Designing a nanobody against a TetR family regulator

How does a binder cover a surface where acidic side chains lie beside exposed leucine, isoleucine and alanine? Burying nonpolar groups is generally favorable, but stripping water from a carboxylate is costly. This is the problem posed by our site, a stretch of helices and loops on a TetR family transcriptional regulator from the Terrabacteria group.

Target sequence: MPRDKTESRERIVAAAKEEFLNCGFENASMRRIAAGAGMTVSGLYKHFPSKEDMFAHLVQPILDSFYELYRRKEQEEHDAIAEIGAAAAFLNEDAVFAMEFVYDHFDEFKLLVCCSKGTRYEDYAHKLTEMEEESSLKHIEALRMRGDCVPDFDRREFHLLVSSNVEAVLQPIRHDFDREAALHYAKTINTFFSKGWKWLCGME

Starting nanobody: QLQLVESGGGLVQAGGSMRLSCAASGSFSSDIDGWHRQAPGKQRELVAAIGSGNTFYDDSVKGRFTISRDNTKNTVYLQMNSLKVEDTAVYYCARLRRYGGSKFYWGQGTQVTVSS

The predicted pose of the binder on its target:
């Protein structure tokens, strides 16, 4: 008798993950995945309609969890601004918090950061930048509504600095840092960018 | 339950110095610790805060007050120099816990009185 569908899906997912990590999405072979899962290529297609659906199965759940955590963090920051103003914005450890989550799910983030070219996920860094930029502008407006004097800044320069900050957080994954090294780096970039942001917002 | 206990308040002459201490019953790496004050008839205001290798001060105390934290003792300090009569207030230690449900904790307060 064939194995039950749950065991077959688990074997497919494990084989797909290994193949995508080894050679990226574009170079991944459905034939090699099928062999690793102990089934035919047509058997794979009964479980997953496409190679991209298989890749999405690996990364989308963790992205959904990350976005939920991000939304909670955003609301917590907004609430903190109401209580302590600008101190909330410049004394946070957002990069460290994000890095802990990333390293709890390292393989999935490695797939996303290094292996996603050719999928709908290849522009993920741009989406993260847009999300963080929108959130930052909301927090700046909250500071202004409290009466804090936040100077005008060049919106193009602001976008590029946010993009630089997002990319800096992703570098440990690209360089295969272990967790200890990545968390140390996260503290470094958190402090580096926080002091820069504090200066840009006129809070020195 | 996190508890914050202030000490070190009292009476001091203008131009003098005083150090406030806040002992915390627990340590959390993502916390923002701060000192707030409330003068008679006025709203409570943030005086100083510390977190993530950085500090924040209200303009009225910059250069005169210094916040610091000793993680081995779970204690936050406020060193107050060049005290003025307008620094007279009840000083409250506060901790904002971040990530995983934001929570704000307050001490009971300690009186600081600056006489001319």

All structures here, and all judgments that a swap helps, hurts or preserves binding, are computed rather than measured. Numbering is sequential along each chain, not by an antibody scheme. Each mutant is made from and compared with the parent sequence, meaning the best design so far.

1. The R98L mutant is predicted to associate with the target more readily than the parent sequence. In CDR3, arginine's salt bridge to target E77 gives way to leucine packing against E77 and N92, while binder Y99 gains a hydrogen bond to E77. The new arrangement apparently outweighs the lost charge pair. R98L is carried forward.

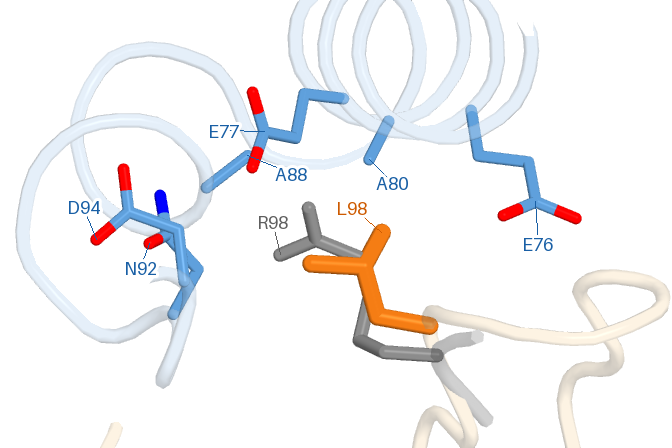
R98L, with the old side chain in gray, the new in orange, and target residues including E77 and N92 in blue. The close-ups each come from a single predicted structure, whose polar contacts are dashed; the text follows the consensus of the predictions, so the two can differ.

2. I32L in CDR1 is expected to give a far poorer binder. Isoleucine touches both I84 and L91 of the target, whereas leucine keeps only L91. The two are isomers, so shape probably matters here beyond hydrophobicity. I32 stays.

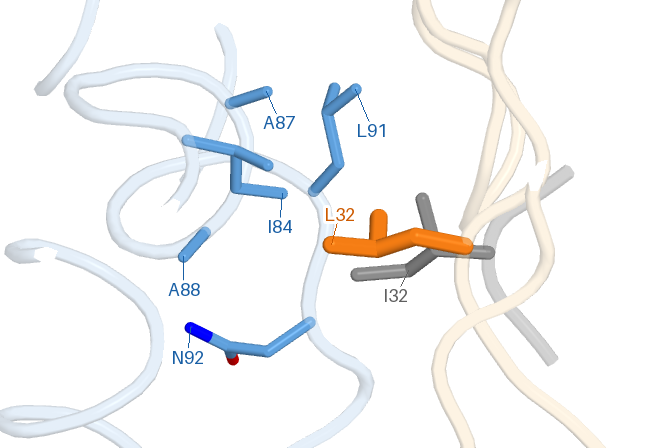
I32L beside target I84 and L91.

3. Looking at S30N, the computed binding verdict is neutral. Serine in CDR1 only grazes target E93, and asparagine rests against it more fully, with no evident benefit. The parent sequence stands.

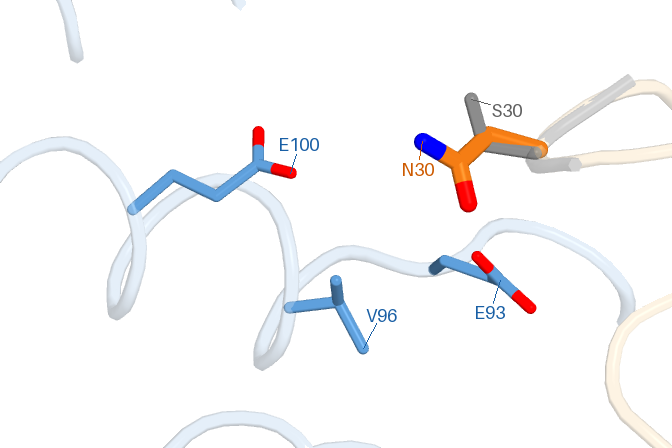
S30N near target E93, V96 and E100.

4. The S29H mutant is modelled as associating less readily, and is dropped. This CDR1 serine brushes target E93, while histidine finds no lasting partner. Binder F56 also loses target A87, although Y99 gains a hydrogen bond to target D94. The contacts offer no clear cause.

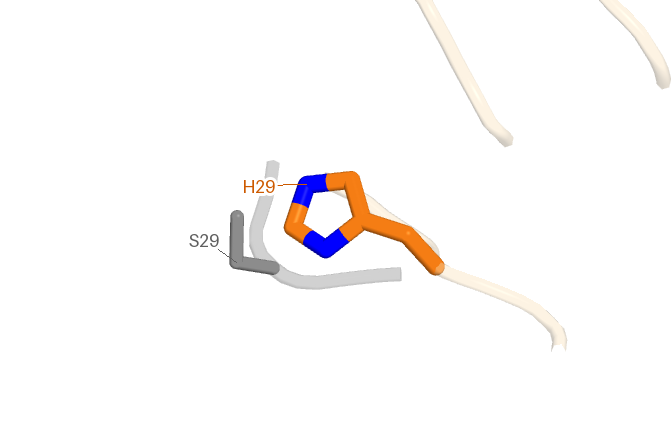
S29H, with the old binder laid onto the new pose and no target residue near enough to draw.

5. S30Y, S102V and F104L together are predicted to make a better binder. In CDR1, tyrosine lies along target L91, N92 and E93 and hydrogen bonds to the L91 backbone. In CDR3, valine covers target E76, D79 and A80, where serine hardly reached E76, and leucine keeps phenylalanine's contacts with target E83 and I84. Broader packing is a plausible cause, but this mutant cannot apportion the credit. All three swaps enter the parent sequence.

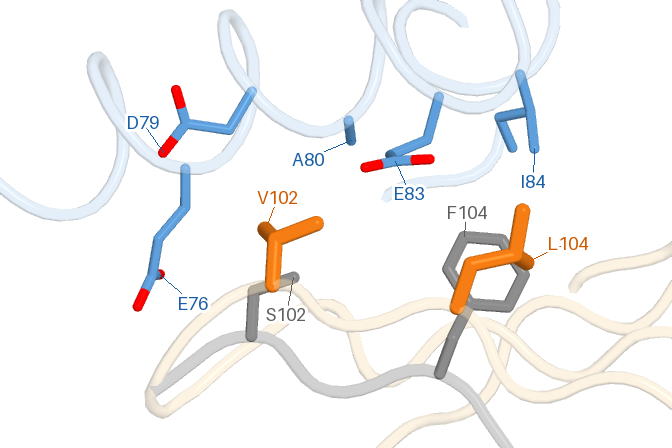
S102V and F104L against target E76, D79, A80, E83 and I84.

6. For G51P, S52K and V102L, the computed verdict is strongly unfavorable. In the parent, CDR2 residue G51 skims target L91, S52 hydrogen bonds to target E93, and V102 sits against a target helix. The mutant cannot be placed reliably on the target, so its contacts are unknown. Proline may distort the loop, or the larger side chains may crowd the interface. None is kept.

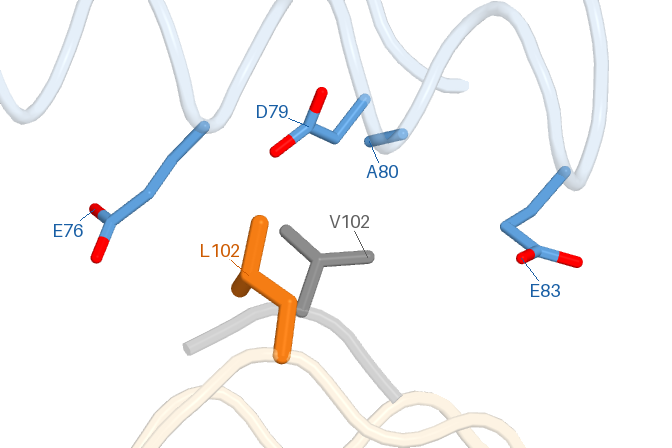
V102L, with the mutant laid onto the earlier design's pose, near target E76, D79, A80 and E83.

7. With D31Y, G100S and V102A, the nanobody is predicted to associate about as readily as the parent sequence, which stays. Tyrosine in CDR1 just reaches target E93, where aspartate had no stable contact, and S100 in CDR3 retains glycine's backbone hydrogen bond to target E76. Alanine only brushes the patch that valine covered, while binder L96 gains target A80. Gains and losses may cancel.

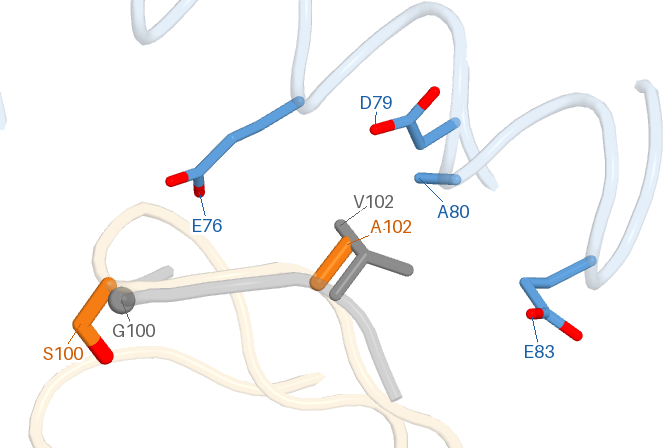
V102A and G100S near target E76, D79 and A80.

8. Y30F is expected to bind on par with the parent sequence. Removing the hydroxyl removes the hydrogen bond to the target L91 backbone, but the ring still covers L91, N92 and E93 and adds F97. This suggests that the ring matters more than the hydroxyl. Y30 is retained.

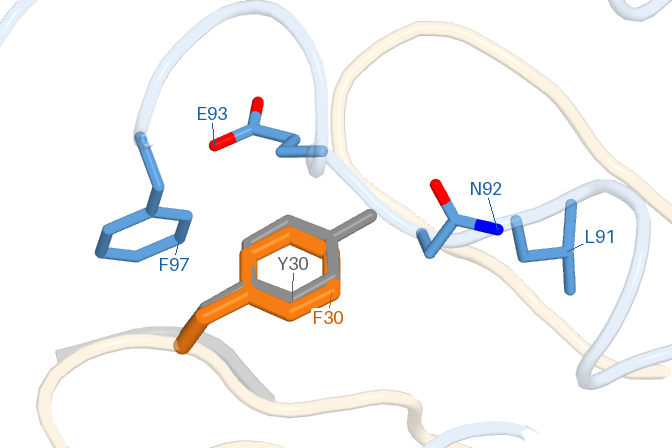
Y30F against target L91, N92, E93 and F97.

9. Looking at Y30S, L98R and V102S, the predicted verdict is unfavorable. S30 gives up the ring's contacts. R98 trades packing against target N92 for salt bridges to E76, E77 and D94, and S102 hydrogen bonds to the target E76 backbone while still touching D79 and A80. These polar contacts seemingly fail to repay desolvation and lost packing, and the swaps are discarded.

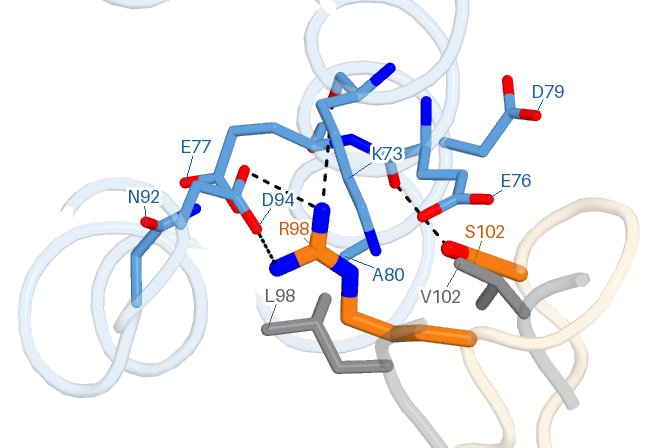
V102S and L98R among target E76, E77, D79, A80, N92 and D94.

10. The I32T mutant is predicted to associate less readily. Threonine keeps target L91 but loses I84. It branches at the same carbon as isoleucine, yet is probably too short and polar to span both residues. I32 remains.

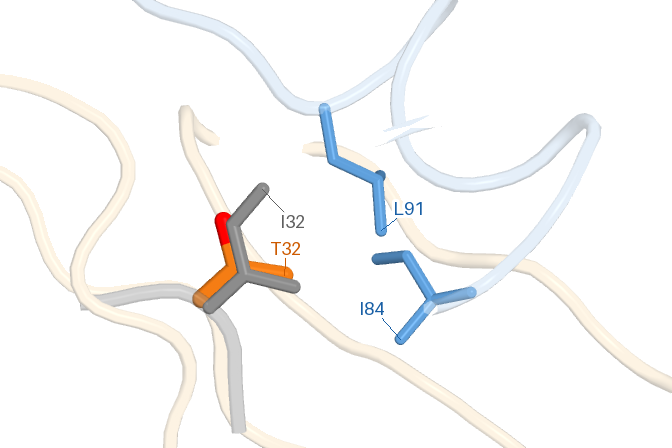
I32T with target I84 and L91.

11. Y30R, T55V and G101Y give what is modelled as a poorer binder. Arginine forms salt bridges to target E93 and E100 and touches F97, but abandons L91 and N92. V55 in CDR2 preserves the backbone hydrogen bond to target K198, whereas Y101 in CDR3 loses the one from glycine to target E76. The losses at either 30 or 101 could be responsible, and the parent is unchanged.

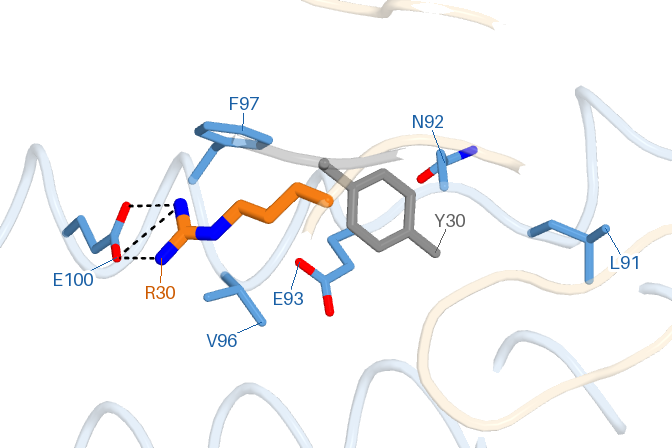
Y30R near target L91, N92, E93, F97 and E100.

12. For G53R, the computed verdict is neutral. Glycine in CDR2 scarcely meets target T191 and K195. Arginine lies against target K187 and hydrogen bonds to its backbone and to T191. However, neighboring binder N54 loses target L91 and K198, which may offset the gain. G53 stays.

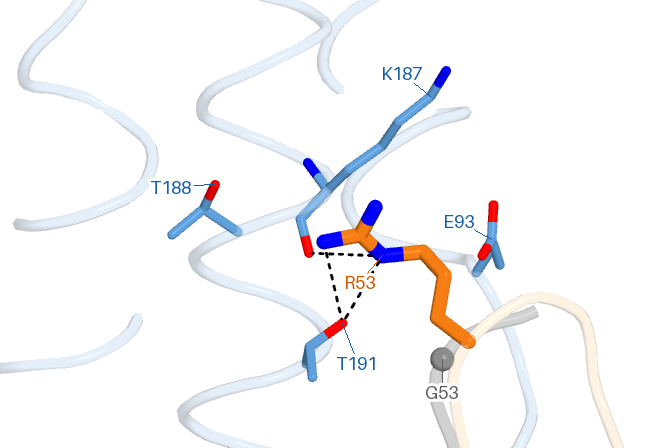
G53R near target K187, T188 and T191.

13. The I32Y mutant is expected to associate less readily, and is set aside. Tyrosine touches target L91 but not I84, the nanobody shifts, and binder N54 and T55 lose their hydrogen bonds to target K198. The ring is presumably too bulky for this spot.

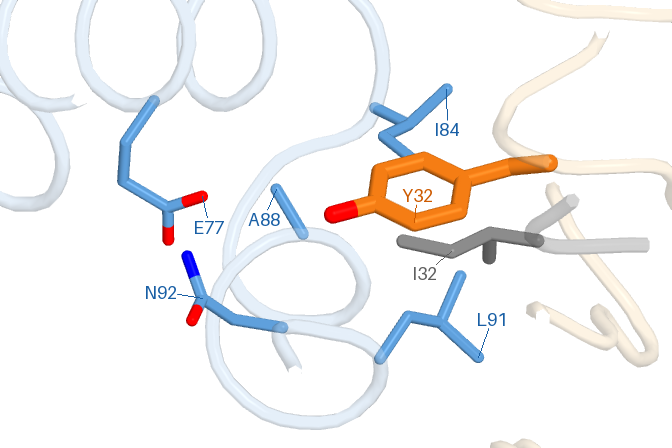
I32Y among target I84, A88, L91 and N92.

14. V102G and L104M in CDR3 are predicted to make a poorer binder. Glycine leaves target D79 and A80 and hardly meets E76, while methionine keeps target I84 but loses E83. Thinner packing along this helix is a likely explanation, though the two effects cannot be separated. Neither swap is kept.

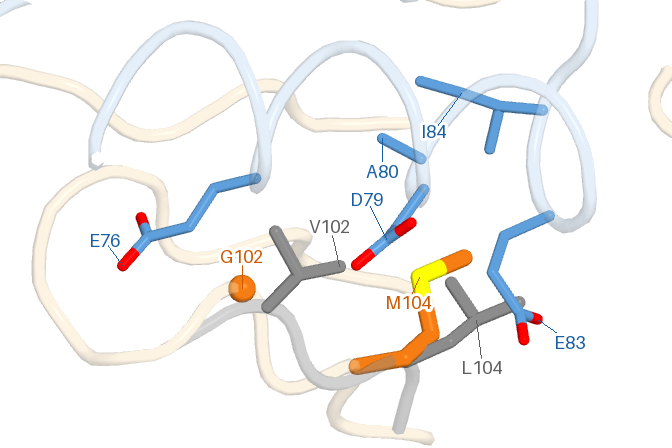
V102G and L104M along target E76, D79, A80, E83 and I84.

15. Looking at Y30S, V102G and L104F, the modelled verdict is unfavorable, so the parent stands. Phenylalanine matches leucine's contacts with target E83 and I84, but S30 and G102 retain only glancing contact with target E93 and E76, respectively. The two shortened side chains are the likelier cause.

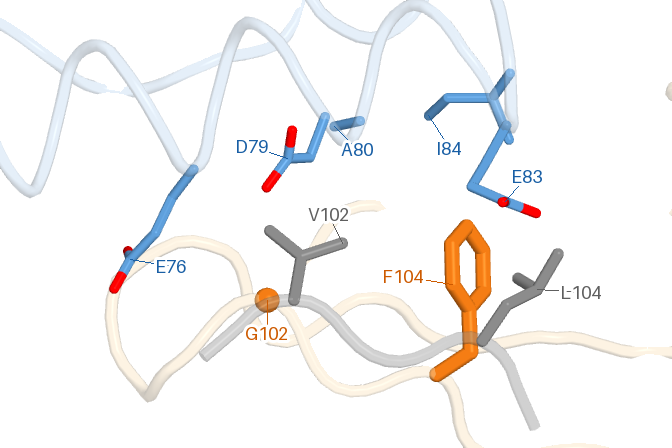
L104F and V102G along target E76, D79, A80, E83 and I84.

16. With D31Y and G100S, the nanobody is predicted to associate more readily, and both swaps are kept. Y31 grazes target E93, which aspartate did not steadily reach, and S100 loses glycine's backbone hydrogen bond to target E76, so direct contacts explain little. The benefit may be indirect: binder L96 gains target A80, and Y99 gains a backbone hydrogen bond to target E76. Mutant 7 differs from this one only in having A102, which argues that valine there is worth keeping.

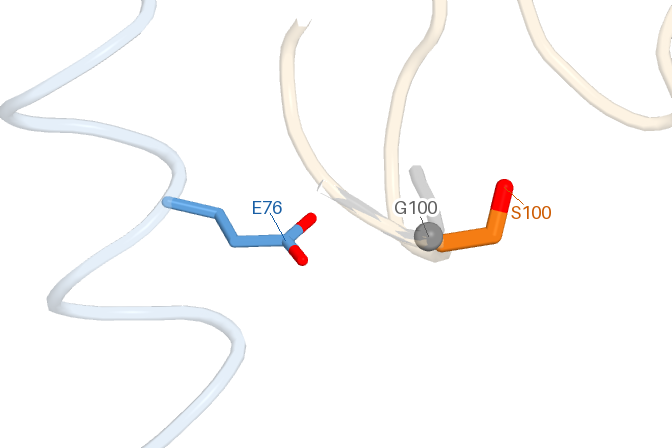
G100S beside target E76.

Mutant 16 is the best design overall, and is predicted to bind far better than the starting nanobody. It carries S30Y, D31Y, R98L, G100S, S102V and F104L.

Final sequence: QLQLVESGGGLVQAGGSMRLSCAASGSFSYYIDGWHRQAPGKQRELVAAIGSGNTFYDDSVKGRFTISRDNTKNTVYLQMNSLKVEDTAVYYCARLRLYSGVKLYWGQGTQVTVSS

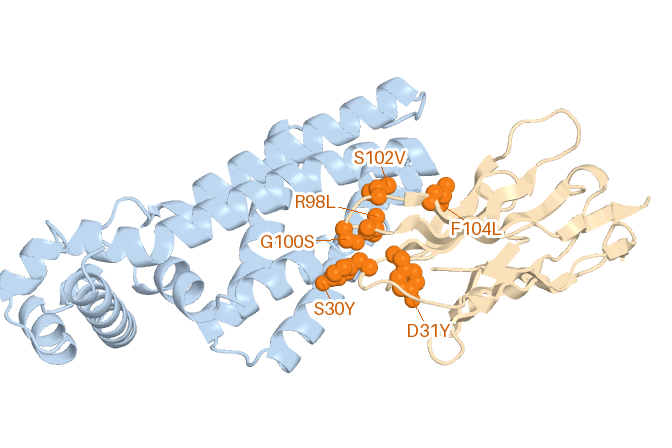
The whole final complex, with the target in pale blue, the binder in pale orange, and side chains that differ from the start as orange spheres.

What does this target want from a binder? The predictions favor well-fitted, uncharged side chains, even beside its acidic residues. Binder position 32 prefers isoleucine, the only residue tried that spans target I84 and L91. Position 30 suits an aromatic ring, tyrosine or phenylalanine, near target E93 and F97. In CDR3, leucine is favored over arginine at 98, and valine at 102 covers target E76, D79 and A80, while binder L96 and L104 continue the packing over target E83 and I84. Y31 and S100 are favored as a pair.

The modelled interface also rests on binder F56 and Y99, two aromatics that are never varied, and on backbone hydrogen bonds from binder T55 to target K198 and from binder G101 to target E76.

The predictions argue against reshaping position 32, shrinking 102 or placing histidine at 29, and strongly against combining G51P, S52K and V102L. They also give no support to adding arginine simply because the surface is acidic: the mutants that gain salt bridges at 30 or 98, alongside other swaps, are both predicted to bind less well.